Biochemist: The target is a bacterial acetyltransferase, a ribosomal protein N-acetylase: MDISLELVSEKNAHEIYNFEIENRAYFEETLPSRGDEYYKTEIFYKIIKEIIEEQKCGQCYMYIIRDKSGKMVGRVNFFSIRNDETRTAELGYRIGKNENGKGYATEAVRMALEKGFKYYKFRRIEAGTSLDNRGSQRVLEKNGFVMTKRIENDMDVNGKWVDSLVFEKIMA

The starting minibinder is: MSDLSPFKNYSDKSLEVIEELAFFYKDNEDKRRRLIKYIEDESGGDEEKAEALARMLKRAFFSEAQSVQHIISKHEEKK

The two are predicted to dock like this:
């Protein structure tokens, strides 16, 4: 399958905004809302400009996922980067509502891990997902992550507390 | 306002970052209070550290909003 990862930039910012708007309701079914202010144009593009600058300083590396036609189908990101001796980053991803079940998440995570370990030189990559999200657990497992921890009532999603599973992959 | 009082003497730059982050939680007082306490606790009164923490949380928020809650929850478990 032919997907590409493209670093967040001013050129793709509008596509990211449209993706977030189009998928807001879908993501809010199972994930905490970012709230109405996040979706205001001036606020969103201010965040994008900040992210672009922080990428230059190695504080995050955030990508859009494109299918072979060039359409944005998701996001995959490195954040919470620790530049001390641990060289640890968190990895997160999202796939659009109409783009599920096509293997995009598994392949995008594989490609991100290659960048993370080989190019960015992370020693450890963490990822979290909810106990109830079997699909995300499977994506992480297929990519060689190992579950290390369950945290009870870790996050509040629409008034309901959910457990999280913490996964990690160590540089081979 | 009063929930940002620990940072009231910070530079406009640092305060703006903290305020913008807190504003994403304006409709959830418990989450906003916990967020502010996290920054206060982890920065230990150091303005540069507080700004860096707020920026880190904004990056997490943009990537995976649930990660902000995760970071705060882990801090609270240390207590």

Structural biologist: All structures and binding outcomes here are computed predictions, not experimental measurements.

Biochemist: The first mutation is E77R, in binder helix 4, where the glutamate only grazes target I151. What happens?

Structural biologist: The design is a far better predicted binder and becomes the running best. R77 lies against I151 and forms a salt bridge with target D154. Reversing the charge probably suits this acidic neighbor.

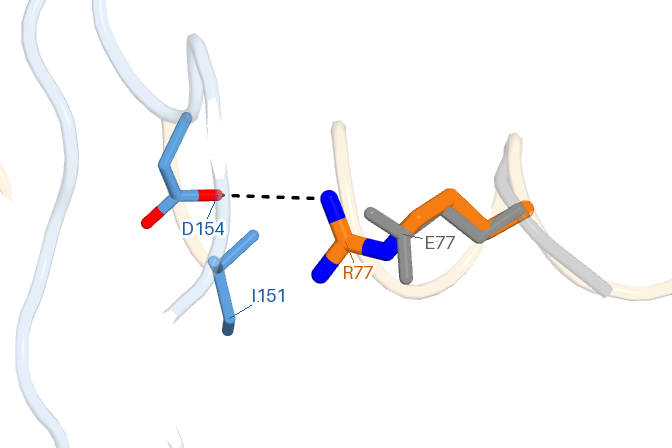
E77R beside target I151 and D154, with the old side chain gray, the new one orange and target residues blue. Here and below, any dashes link polar atoms that lie close in one sampled model; the text follows the consensus of the predictions, so the two can differ.

Biochemist: What about E64W+R77M? Binder loop residue E64 touches target F79 and G92, hydrogen-bonds to the Y93 backbone and pairs with R94, while R77 pairs with D154.

Structural biologist: That is a far poorer predicted binder. W64 rests on target G92, Y93 and R94, and M77 still touches I151, but neither can form a salt bridge. Lost charge pairing or tryptophan's bulk could be responsible.

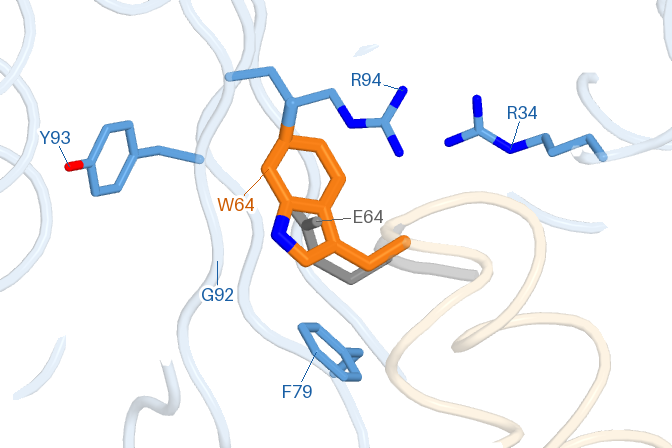
E64W with target R34, F79, G92, Y93 and R94.

Biochemist: And S63N? This helix 3 serine sits against target M62, N77 and F79, hydrogen-bonding to N77 and, through its backbone, to R34.

Structural biologist: The result is a far poorer predicted binder. Asparagine keeps those hydrogen bonds but loses M62, and binder A60 leaves target F79. The larger side chain may fit awkwardly in this design.

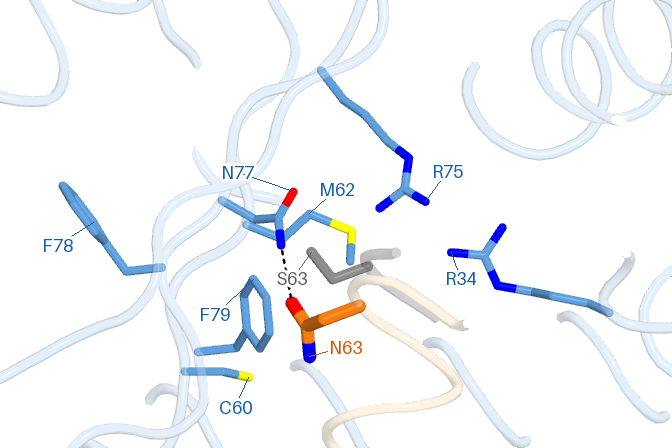
S63N among target R34, M62, R75, N77 and F79.

Biochemist: Next is R59S+F62I, in helix 3. R59 touches target I51, Q59 and C60 and pairs with E54. F62 nestles among target Y38, F44, I47, I48, I51, M62 and R75.

Structural biologist: Together they make a far poorer predicted binder. S59 keeps only target C60, while I62 retains I47, I51 and M62 but loses the rest of that pocket. Isoleucine probably underfills it, though either mutation could contribute.

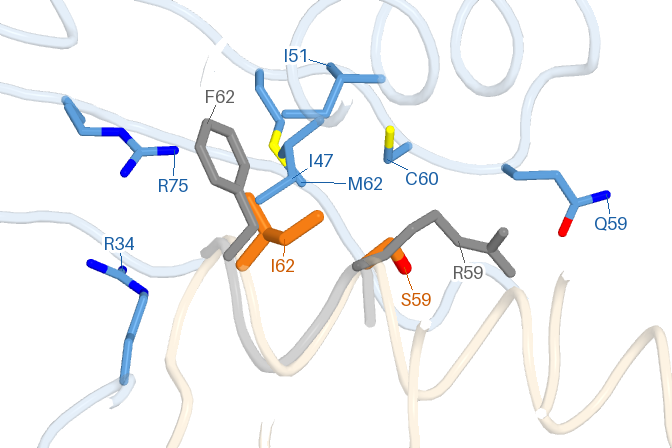
R59S+F62I with target R34, I47, I51, Q59, C60, M62 and R75.

Biochemist: How does Q69V fare? In helix 4, Q69 touches target M155 and D156 and hydrogen-bonds to the D156 backbone.

Structural biologist: It is a poorer predicted binder. Valine retains only M155. Being short and nonpolar, it cannot supply that hydrogen bond, which likely explains the drop.

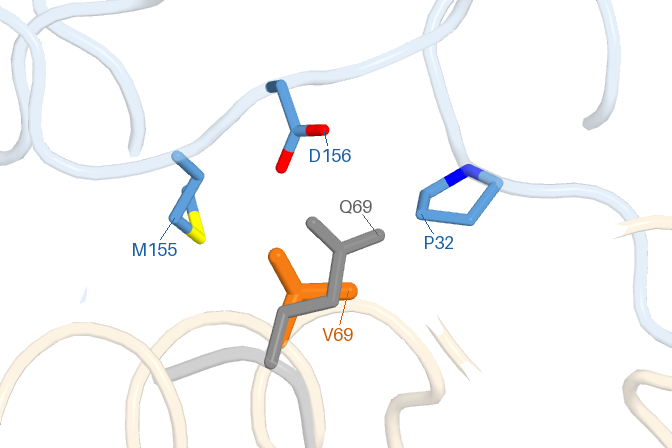
Q69V near target P32, M155 and D156.

Biochemist: What of F23I, in helix 1, where the ring leans on target E37?

Structural biologist: This gives a better predicted binder, so it joins E77R in the running best. I23 still touches E37, and binder K26 gains a salt bridge to E37, though it also nears the like-charged target K40. The smaller side chain may let that pair form.

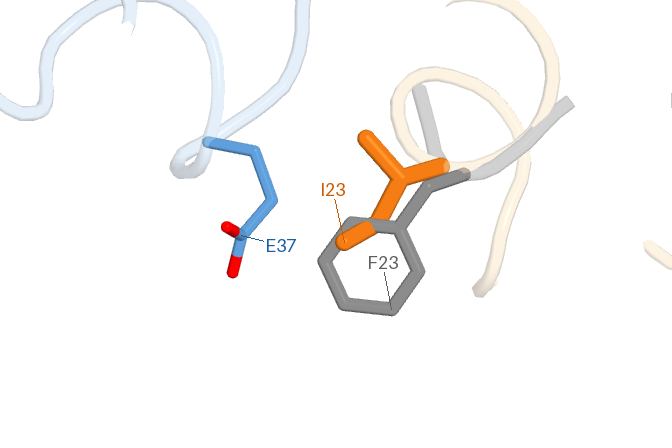
F23I beside target E37.

Biochemist: Now E64S+A65P. E64 has its links to target Y93 and R94, and A65, at the start of helix 4, brushes target P32 and R34.

Structural biologist: The pair yields a better predicted binder, and both are carried forward. S64 gives up those links and makes little contact, while P65 settles against target R34. Proline often suits a helix's first turn and may stiffen this junction, but neither mutation is isolated.

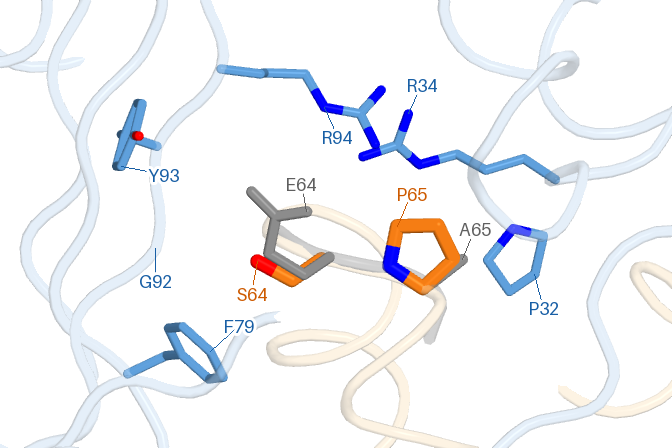
E64S+A65P with target P32, R34, F79, G92, Y93 and R94.

Biochemist: And F61M? This helix 3 residue lies on target R34 and Y38, with a backbone hydrogen bond to R34.

Structural biologist: It is about as good a predicted binder, and the running best stands. Methionine loses Y38 but keeps both interactions with R34, which may matter more than having a ring.

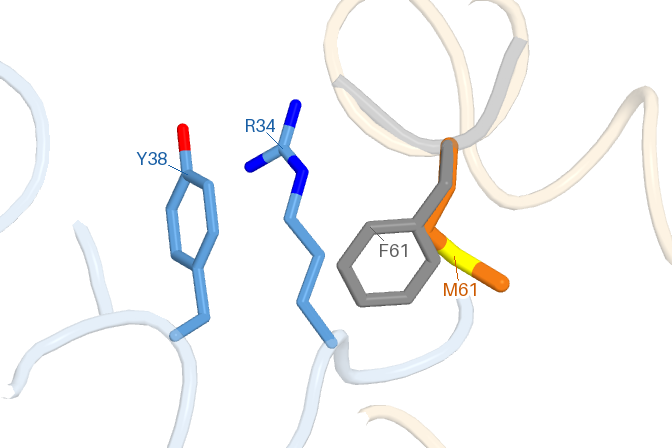
F61M beside target R34 and Y38.

Biochemist: What about K58E+P65F? K58, in helix 3, forms a salt bridge with target E50, and P65 rests on target R34.

Structural biologist: This one is a far poorer predicted binder. Its placement is too uncertain to describe new contacts. Glutamate might repel E50, and phenylalanine might crowd the junction, but both ideas are conjecture.

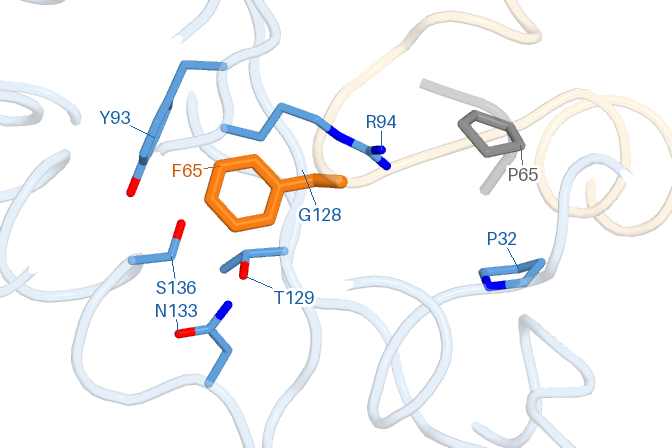
P65F, laid onto the earlier design's pose, near target P32, Y93, R94, G128, T129, N133 and S136.

Biochemist: Then comes F24L+S63N. F24, in helix 1, touches target E37, Y38, I43 and I47, and S63 still sits against target M62, N77 and F79.

Structural biologist: It is a comparable predicted binder and is not kept. L24 retains Y38 and I47. N63 loses the backbone bond to R34, but this time keeps M62 and hydrogen-bonds to target R75 as well as N77. Asparagine's effect seems to depend on the surrounding mutations.

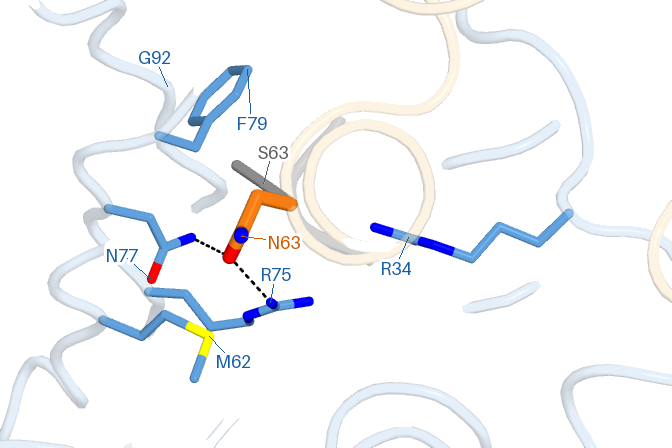
S63N with target R34, M62, R75, N77, F79 and G92.

Biochemist: What does K58L do, replacing the lysine paired with target E50?

Structural biologist: It makes a poorer predicted binder. Leucine scarcely reaches E50, and the salt bridge between binder E20 and target K46 also disappears. A positive charge probably suits this acidic spot.

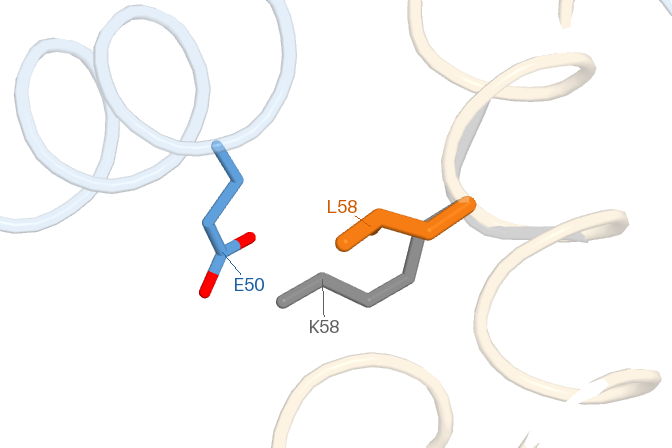
K58L beside target E50.

Biochemist: And R55K+R59A, in helix 3? R55 just skims target E54, while R59 pairs with E54, hydrogen-bonds to target Q59 and touches I51 and C60.

Structural biologist: The design is neither a better nor a poorer predicted binder, so the running best stays. A59 makes only faint contact, while K55 moves against E54 and binder M56 meets target S80. These may compensate, or R59 may matter less than its contacts suggest.

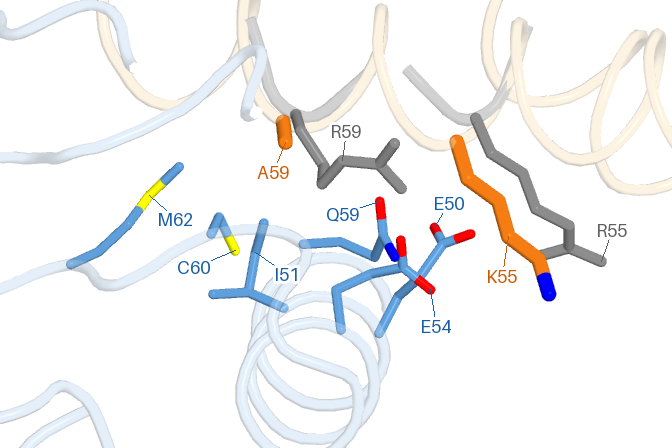
R55K+R59A with target E50, I51, E54, Q59, C60 and M62.

Biochemist: How about S63Q, replacing the serine that hydrogen-bonds to target N77?

Structural biologist: Glutamine gives a far poorer predicted binder. It still touches target M62, N77 and F79, but the N77 hydrogen bond goes, and binder F61 leaves target Y38. Its length may misplace the polar tip and disturb its neighbors.

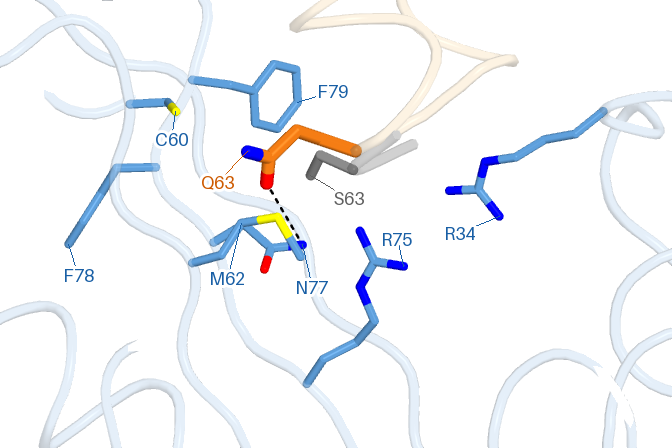
S63Q among target R34, M62, R75, N77 and F79.

Biochemist: And F62Q, where the ring occupies the pocket around target Y38, F44 and I48?

Structural biologist: That produces a far poorer predicted binder. Q62 hydrogen-bonds to target Y38 and R75 but loses F44, I48 and M62. Like isoleucine, it probably leaves this largely hydrophobic pocket underfilled.

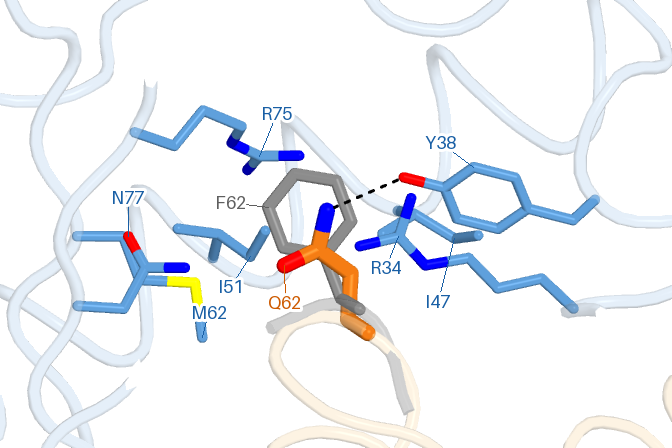
F62Q with target R34, Y38, I47, I51, M62, R75 and N77.

Biochemist: What about R55K+K58L? R55 lightly contacts target E54, and K58 pairs with target E50.

Structural biologist: The combination is a poorer predicted binder. K55 and L58 hardly reach those glutamates. This resembles K58L alone, suggesting that the missing salt bridge is the main cost.

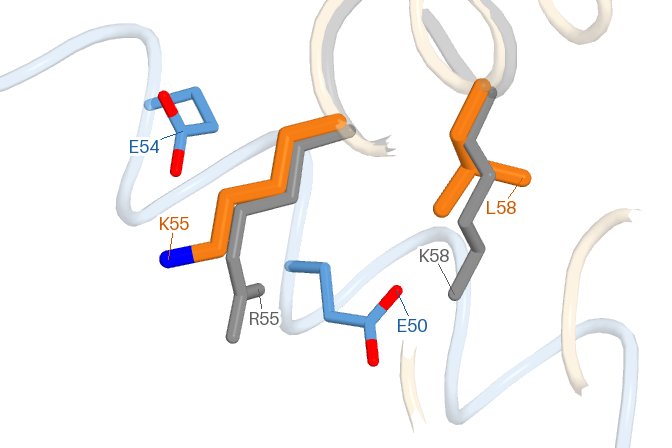
R55K+K58L beside target E50 and E54.

Biochemist: Which design is best overall?

Structural biologist: The one carrying F23I+E64S+A65P+E77R, a far better predicted binder than the start, with a confidently modelled interface: MSDLSPFKNYSDKSLEVIEELAIFYKDNEDKRRRLIKYIEDESGGDEEKAEALARMLKRAFFSSPQSVQHIISKHERKK

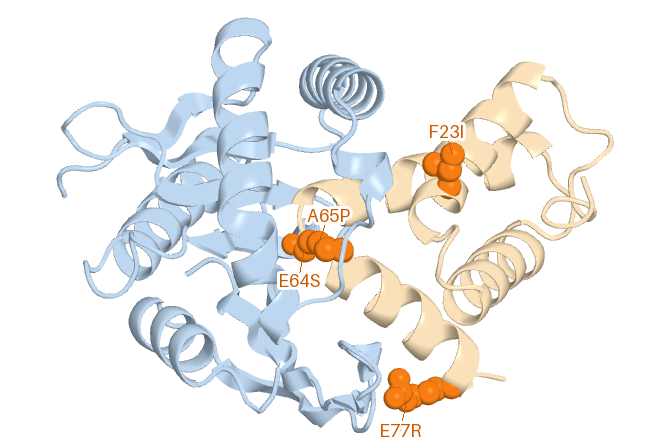
The whole final complex, with the target pale blue, the binder pale orange and side chains that differ from the start as orange spheres.

Biochemist: So what does this target want from a binder?

Structural biologist: The predictions favor a hydrophobic anchor with polar contacts around it. On the binder, that means phenylalanine at 62 to fill the pocket, arginine at 77 for target D154, lysine at 58 for target E50, and glutamine at 69 to reach the target D156 backbone. Serine is the safest choice at 63, beside target N77. Isoleucine is preferred to phenylalanine at 23, and S64 with P65 is favored as a pair.

Binder position 61 tolerates methionine, while L24 and A59 are tolerated in the combinations tried. The predictions argue against a smaller or polar residue at 62, glutamine at 63, valine at 69, and removing the positive charges facing target E50 and D154. Asparagine at 63 is risky, and bulky aromatics at 64 or 65 are suspect, although those appear only alongside other mutations.